The starting design was a 78-residue minibinder that laid two helices against its target, a GGDEF domain-containing protein from Gammaproteobacteria.

Target sequence: ILVPLNQHLIQDKLTGAFNRHKWDEQIEMQLGLAQRGGYSFGLIVLDVDYFKQVNDQFGHQVGDQLLQQLVKQLQQRIRATDTLFRLGGEEFAILLPMQDIDTTYTLAETLRAQMEALQLDGLPAFTISLGVTCYQPMDNETAIFRRADMALYRAKAQGRNCVVQQLVEE

Starting binder: MTPRERNERLTEQYERHFVEVAELFRERIARLRAEGNEGRAAITEEDYAELKRHAARDFAIDDKAEALLLRAERLAGR

This is the structural model for those sequences.
């Protein structure tokens, strides 16, 4: 049966989030739709705050459990049409078909507040920082990702545990 | 506006935002050290180092990364 093998090709084994190969496919599809006009999508890029310190203090098993719980909580909050990707060790992205910046920001702030309030036995408290944007005319993958990624860096520069949005300025 | 003109405008905005974020990191590091908060200063230094590595990758063709970082240093030093 090919289904389990196909899932390993597109999903992260630890968390079940989609992997970078699936990201490459999905971002290309969303850009193709948006470039025709009359369509937009939101992008959230997020990191787990102080993840290295969690691993250093509690060990990699606890860090892995934290990432598993993060993905569980994110999946429960996003729509079935939204897609969640693990792009790096503690870096994740969410694509939000047909959503504008206000809706994207509101979801990101909901996710941030949810993680800040989360209390689970056996896991240290943690927070996330998020950069958000949406498709804007003539974006390519590099432009839209860089914009969200720079917003995420600004969130870190401002002290973490916050959402920063960025759009193209006119 | 042509696609090339739009790309140039997007690139200029990205570069400006990079300078702004680099300045914020430098200001935060300086503030944390003045307060004696070495733990958070060290973490923030690591964030800034990561941003600088992205700049080396993203701007290497145009040799712009050093110039952009110098602009951020001048702004943070005000």
């Amino acid at each position: 049966i090919l289904v389990p093998l196909n899932q390993h090709l597109i999903q992260d084994k630890l968390t079940g989030a989609f992997n970078r190969h699936k990201w490459d496919e999905q971002i290309e599809m969303q850009l193709g739709l948006a470039q025709r006009g009359g369509y937009s999508f939101g992008l959230i890029v997020l990191d787990v705050d102080y993840f290295k310190q969690v691993n250093d203090q509690f060990g990699h098993q606890v860090g892995d459990q934290l990432l598993q719980q993060l993905v569980k909580q994110l999946q429960q909050r996003i729509r079935a049409t939204d897609t969640l990707f693990r792009l790096g060790g503690e870096e994740f992205a969410i694509l939000l078909p047909m959503q504008d910046i206000d809706t994207t920001y509101t979801l990101a702030e909901t996710l941030r507040a949810q993680m800040e309030a989360l209390q689970l036995d056996g896991l240290p408290a943690f927070t996330i920082s998020l950069g958000v944007t949406c498709y804007q005319p003539m974006d390519n993958e590099t432009a839209i990702f860089r914009r969200a990624d720079m917003a995420l860096y600004r969130a870190k520069a401002q002290g973490r545990n916050c959402v920063v949005q960025q759009l193209v300025e006119e | 506006m042509t696609p090339r003109e739009r790309n140039e405008r997007l690139t200029e905005q990205y570069e400006r935002h990079f300078v702004e974020v680099a300045e914020l990191f430098r200001e935060r590091i300086a503030r944390l050290r003045a307060e004696g908060n070495e733990g958070r200063a060290a973490i923030t230094e690591e964030d800034y180092a990561e941003l600088k590595r992205h700049a080396a990758r993203d701007f290497a063709i145009d040799d712009k990364a050093e110039a952009l970082l110098l602009r951020a240093e001048r702004l943070a030093g005000r």

Nobody measured binding here: every structure and outcome came from a computer prediction.

The binder's first helix ran from the target's Met138, past its C-terminal tail, to a helix bearing Met150, Tyr153 and Ala157. Binder residues Tyr14, Phe18, Val21 and Phe25 lay along that target helix. From the binder's second helix, Leu51 touched Met150 and Tyr153, while Ile43 reached the target's Tyr50 and Gln53. Each candidate made changes to the best binder so far, the baseline.

## Candidate 1

With Leu10 to Ser, Leu24 to Met and Phe25 to His, predicted affinity fell sharply. No reliable pose emerged. Leu10 had rested on the target's Val168, and Phe25 on its Tyr153, Lys156 and Ala157, so more polar replacements may have weakened both patches.

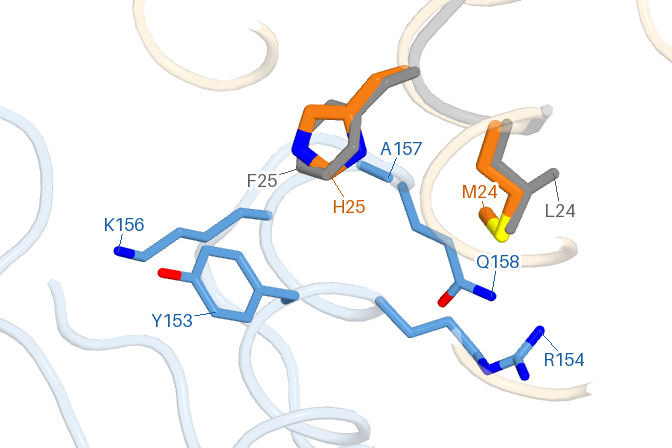
Phe25 to His and Leu24 to Met, overlaid on the earlier pose near target Tyr153, Lys156 and Ala157, with old side chains gray, new ones orange and target residues blue. Dashes in these pictures mark polar contacts in a single prediction; only those that persist from model to model count as bonds in the text.

## Candidate 2

Gln13 to Tyr, Tyr14 to Asp and His54 to Arg sent computed binding far down. Asp14 formed a salt bridge with the target's Arg146, and Arg54 with its Glu91 and Asp149, while Tyr13 kept a backbone hydrogen bond. But position 14 no longer covered the target's Met150, and position 54 lost its hydrogen bond to Tyr153. The new charge pairs apparently could not compensate.

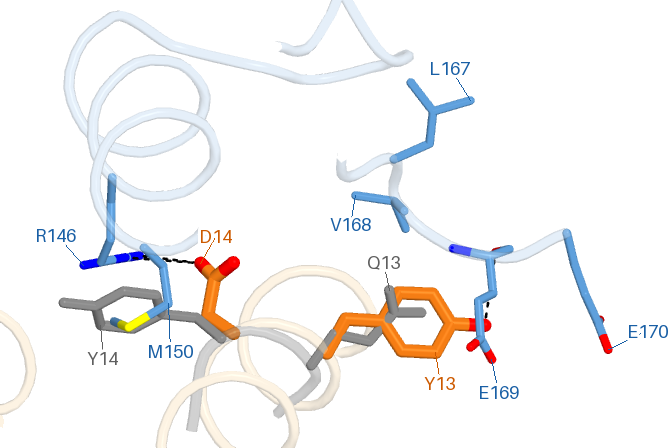
Gln13 to Tyr and Tyr14 to Asp, beside target Arg146, Met150, Val168 and Glu169.

## Candidate 3

Glu20 to Arg, Phe25 to Leu and Ile43 to Glu were predicted to be very harmful together. The binder found no dependable placement. Arg20 put a positive charge where glutamate had paired with the target's Arg154, and Leu25 lacked the broad ring. The effect of Glu43 could not be separated out.

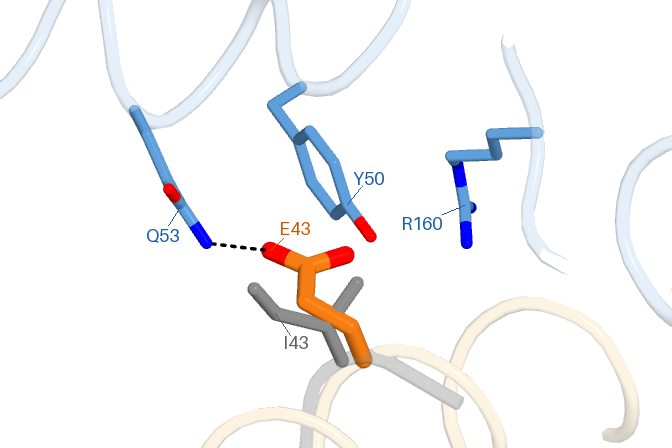
Ile43 to Glu, near target Tyr50, Gln53 and Arg160.

## Candidate 4

Thr2 to Ser, Leu10 to Glu and Ile43 to Glu raised predicted affinity. Glu10 still touched the target's Val168 and added a salt bridge to Arg147. Where isoleucine had offered only nonpolar contact, Glu43 hydrogen-bonded to the target's backbone from Phe51 through Gln53, and to the Gln53 side chain. Ser2 merely grazed Met138. Either glutamate could have driven the gain, despite acidic target neighbors. All three changes entered the baseline.

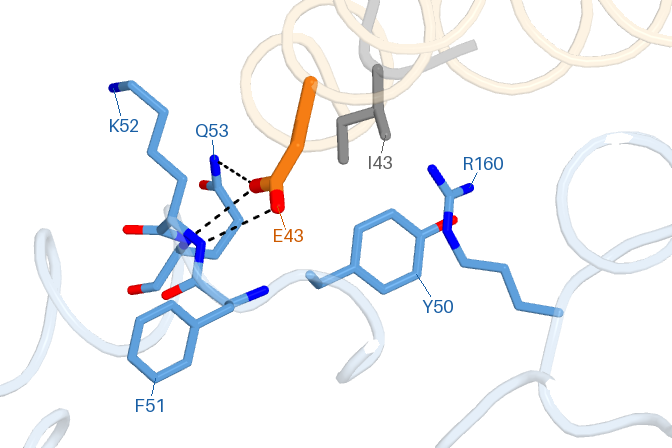
Ile43 to Glu, with target Tyr50, Phe51, Lys52 and Gln53.

## Candidate 5

Computed binding went down steeply with Phe25 to Val and Arg40 to Gln. Gln40 stayed against the target's Tyr50 and added a hydrogen bond. Valine, however, scarcely reached the target's Ala157 and lost Tyr153 and Lys156 altogether, making the missing ring the likelier cause.

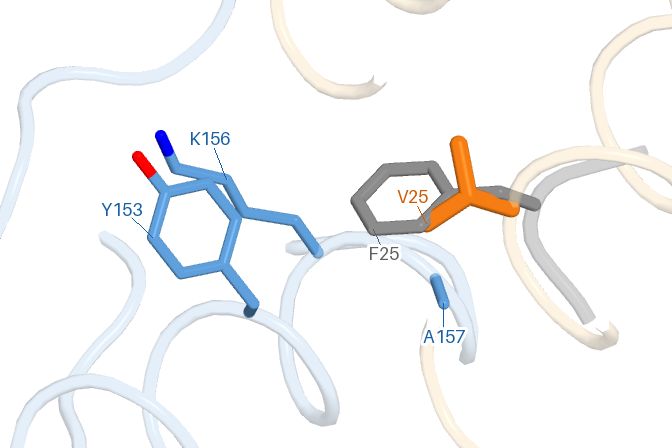
Phe25 to Val, facing target Tyr153, Lys156 and Ala157.

## Candidate 6

Arg9 to Leu, Asp47 to Ser and Asp58 to Glu were predicted to destabilize the complex severely. The pose became uncertain. Arg9 and Asp58 had been marginal contacts in the baseline, whereas Asp47 had paired with the target's Lys156 and Arg160. Neutral serine could not replace those salt bridges, which may explain the loss.

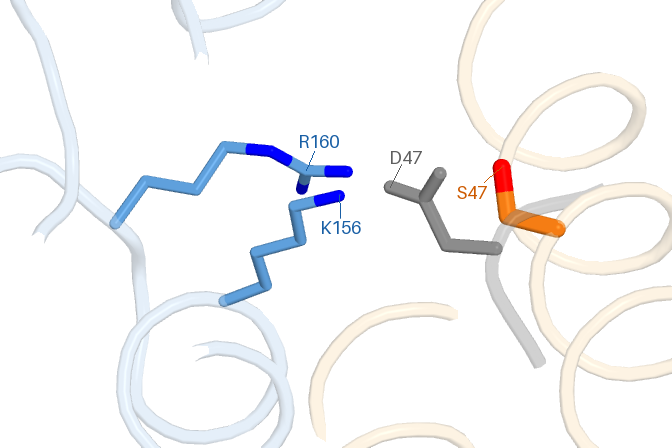
Asp47 to Ser, overlaid on the earlier pose beside target Lys156 and Arg160.

## Candidate 7

After Leu24 to Phe and Glu43 to Asp, predicted affinity plunged. No convincing complex formed. A bulky ring may have fitted poorly where leucine met the target's Ala157, and the shorter aspartate may have fallen short of the backbone that Glu43 had bonded to.

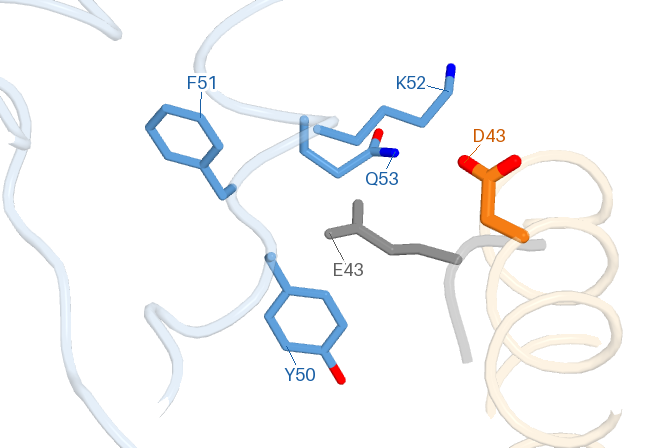
Glu43 to Asp, overlaid on the earlier pose at target Tyr50 through Gln53.

## Candidate 8

Val21 to Ala and Asp58 to Ser were predicted to be harmless, with no clear gain. Valine had nestled among the target's Met150, Tyr153 and Arg154; alanine only skimmed the surface. Position 58 remained peripheral. The binder's His17 and His54 picked up contacts, perhaps offsetting the loss. The baseline stayed.

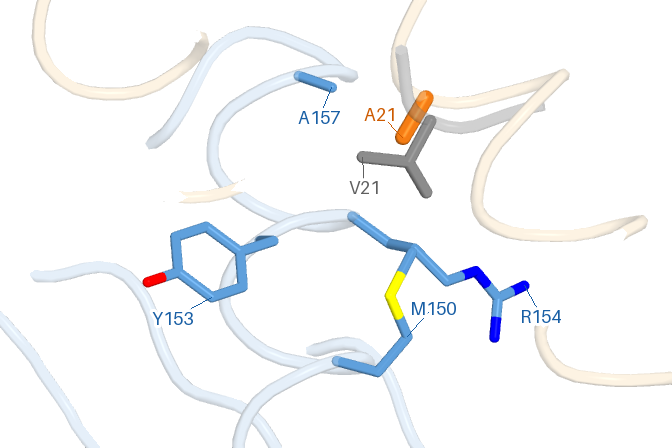
Val21 to Ala, among target Met150, Tyr153, Arg154 and Ala157.

## Candidate 9

Val21 to Asp, Arg40 to Met and Glu50 to Ile left computed binding about level. Asp21 traded contact with the target's Met150 and Tyr153 for a salt bridge to Arg154. Met40 still leaned on the target's Tyr50, and Ile50 touched Tyr153 without the former hydrogen bond. These positions seemed adaptable, but the changes were not kept.

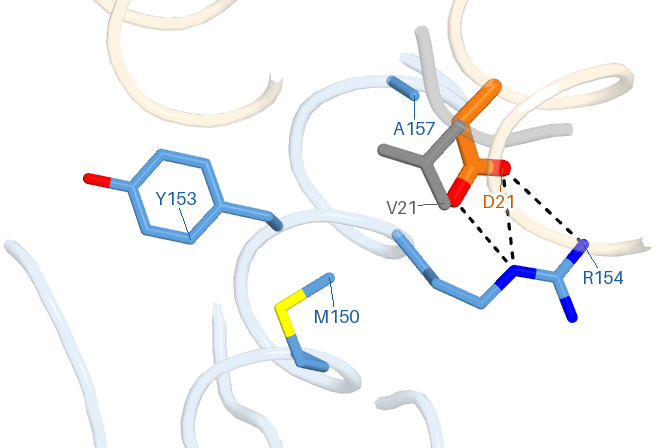
Val21 to Asp, with target Met150, Tyr153, Arg154 and Ala157.

## Candidate 10

Phe25 to Thr and Glu46 to Gln were predicted to diminish binding greatly. No trustworthy pose remained. Glu46 had only brushed the target's Lys52, so suspicion again fell on position 25, where small, polar threonine could hardly cover the same surface.

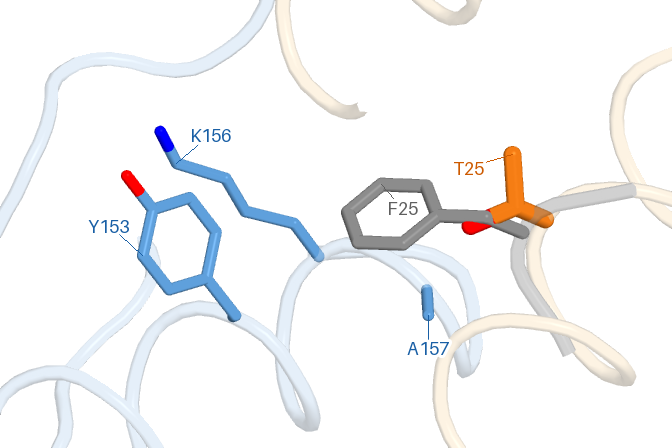
Phe25 to Thr, overlaid on the earlier pose near target Tyr153, Lys156 and Ala157.

## Candidate 11

With Phe18 to Leu and Glu43 to Asp, predicted affinity held roughly steady. Leu18 settled against the target's Met150, which phenylalanine had hardly reached in the baseline. Asp43 lost the backbone hydrogen bonds but kept one to the target's Gln53. Aspartate was thus tolerable here, pointing toward Phe24 in candidate 7, unless Leu18 masked a cost. Neither change was retained.

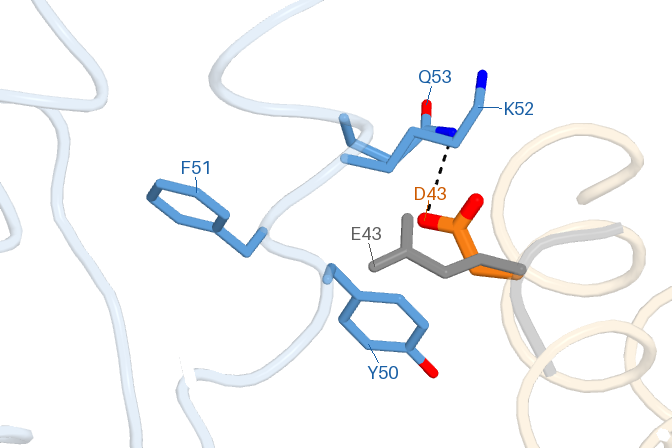
Glu43 to Asp, beside target Tyr50 through Gln53.

## Candidate 12

Leu32 to Pro, Arg40 to Ala and Glu43 to Asp brought computed binding down heavily. Asp43 behaved as before, but positions 32 and 40 both lost touch with the target's Tyr50. Proline, lacking a backbone amide hydrogen, may also have disrupted the binder's first helix.

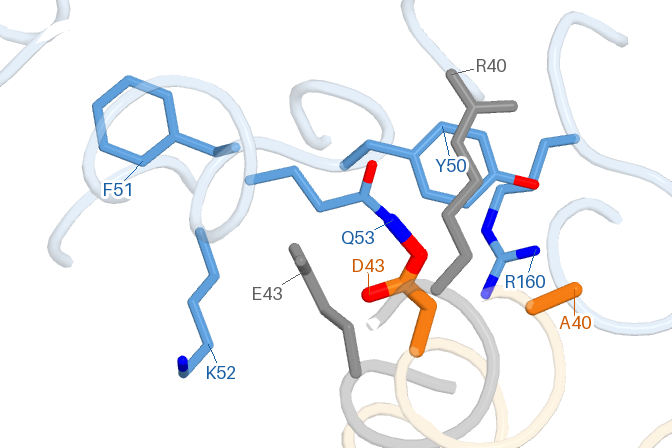
Glu43 to Asp and Arg40 to Ala, near target Tyr50, Gln53 and Arg160.

## Candidate 13

Predicted affinity fell a long way with Ser2 to Lys and Leu51 to Val. Position 2 gave up only a faint contact. The shorter Val51 kept the target's Tyr153 but lost Met150, and the binder's Phe25 slipped off Tyr153, suggesting that leucine's reach supported the central packing.

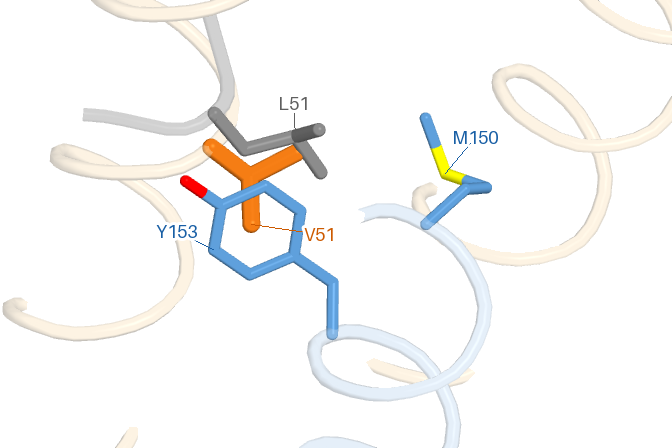
Leu51 to Val, against target Met150 and Tyr153.

## Candidate 14

Glu20 to Lys and Leu51 to Asp were predicted to destabilize the complex badly. The binder had no settled position. Lys20 would face the target's like-charged Arg154, and Asp51 would press a charge onto the nonpolar surface of Met150 and Tyr153. Either could have been responsible.

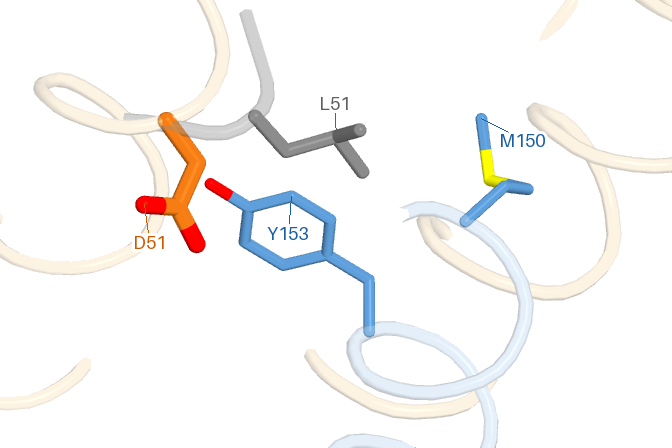
Leu51 to Asp, overlaid on the earlier pose beside target Met150 and Tyr153.

## Candidate 15

With His17 to Asp and Asp62 to Phe, computed binding went up. Asp17 preserved histidine's contact with the target's Met150 and hydrogen bond to Gln166, and added a salt bridge to Arg154. Phe62 made no lasting target contact, so Asp17 was the more plausible source, though it was never tested alone. Both changes joined the baseline.

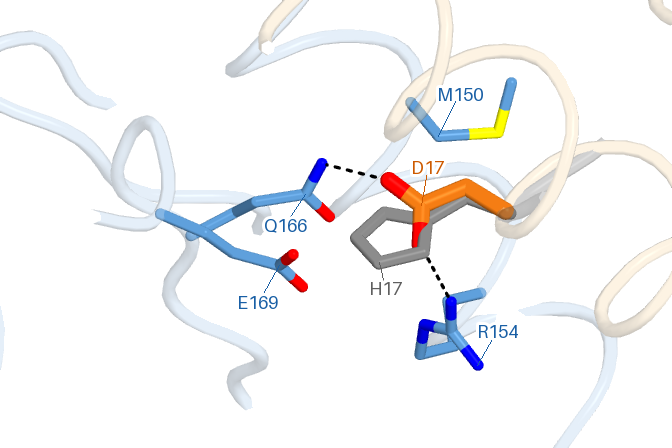
His17 to Asp, among target Met150, Arg154, Gln166 and Glu169.

## Candidate 16

Arg6 to Lys and Glu10 to Val were predicted to be strongly harmful. Lysine still touched the target's Met138 but lost arginine's hydrogen bond to the Pro137 backbone and salt bridge to Asp139. Valine gave up the baseline's salt bridges to the target's Arg146 and Arg147. This end of the helix probably depended on that polar network.

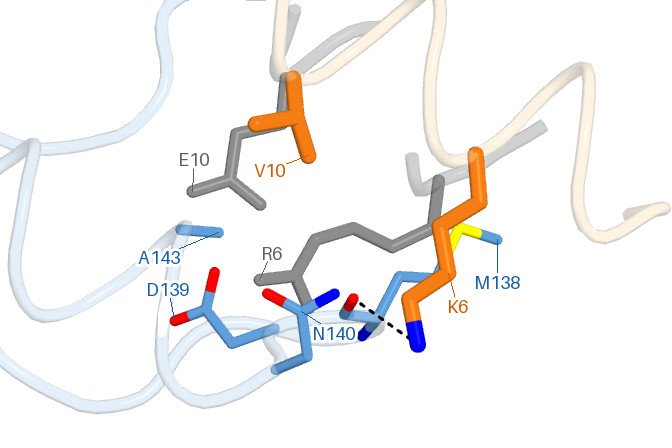
Arg6 to Lys and Glu10 to Val, with the old binder overlaid on the new pose near target Met138, Asp139 and Ala143.

## Candidate 17

Pro3 to Arg, Leu24 to Glu and Asp58 to Pro drove predicted affinity far down. No credible pose resulted. Pro3 had rested on the target's Met138 and Leu24 on its Ala157, both nonpolar partners for the incoming charges. Pro58 may also have distorted the binder's second helix.

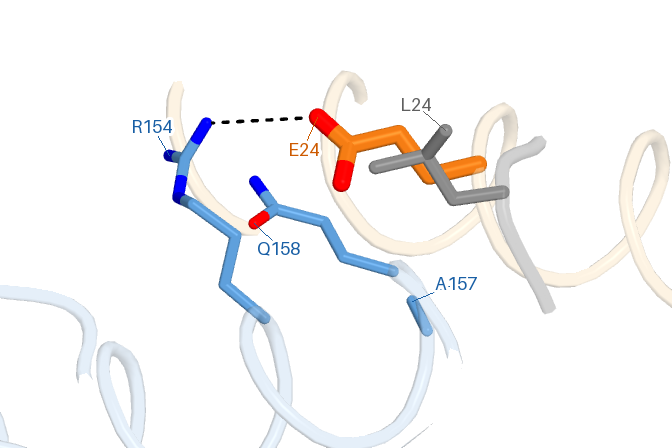
Leu24 to Glu, near target Arg154, Ala157 and Gln158.

## What the target wanted

Candidate 15 was the best design overall, with a confidently modelled interface and higher predicted affinity than the start. It carried Thr2 to Ser, Leu10 to Glu, His17 to Asp, Ile43 to Glu and Asp62 to Phe.

Final binder: MSPRERNERETEQYERDFVEVAELFRERIARLRAEGNEGRAAETEEDYAELKRHAARDFAIFDKAEALLLRAERLAGR

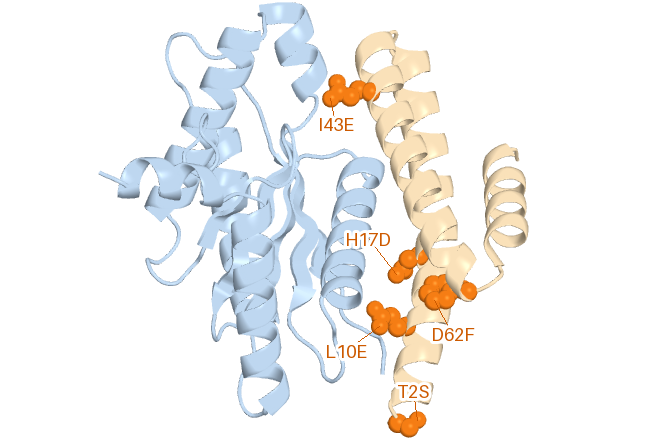
The final complex, with the target pale blue, the binder pale orange and side chains differing from the start as orange spheres.

Because changes came in groups, each position's role remained an inference. The predictions favored a nonpolar center over the target's Met150, Tyr153 and Ala157, supplied by the binder's Tyr14, Leu24, Phe25 and Leu51. Every candidate replacing one of these did far worse, whereas positions 18 and 21 were more forgiving.

Around that center, they favored binder acids facing target bases: Glu10 at Arg146 and Arg147, Asp17 and Glu20 at Arg154, and Asp47 at Lys156 and Arg160. The binder's Arg6 secured one end at Pro137 and Asp139, and Glu43 the other, with enough reach to bond to the backbone near Gln53.

They argued against shrinking or charging the central side chains, placing positive charge opposite the target's Arg154, and introducing proline within the binder's helices.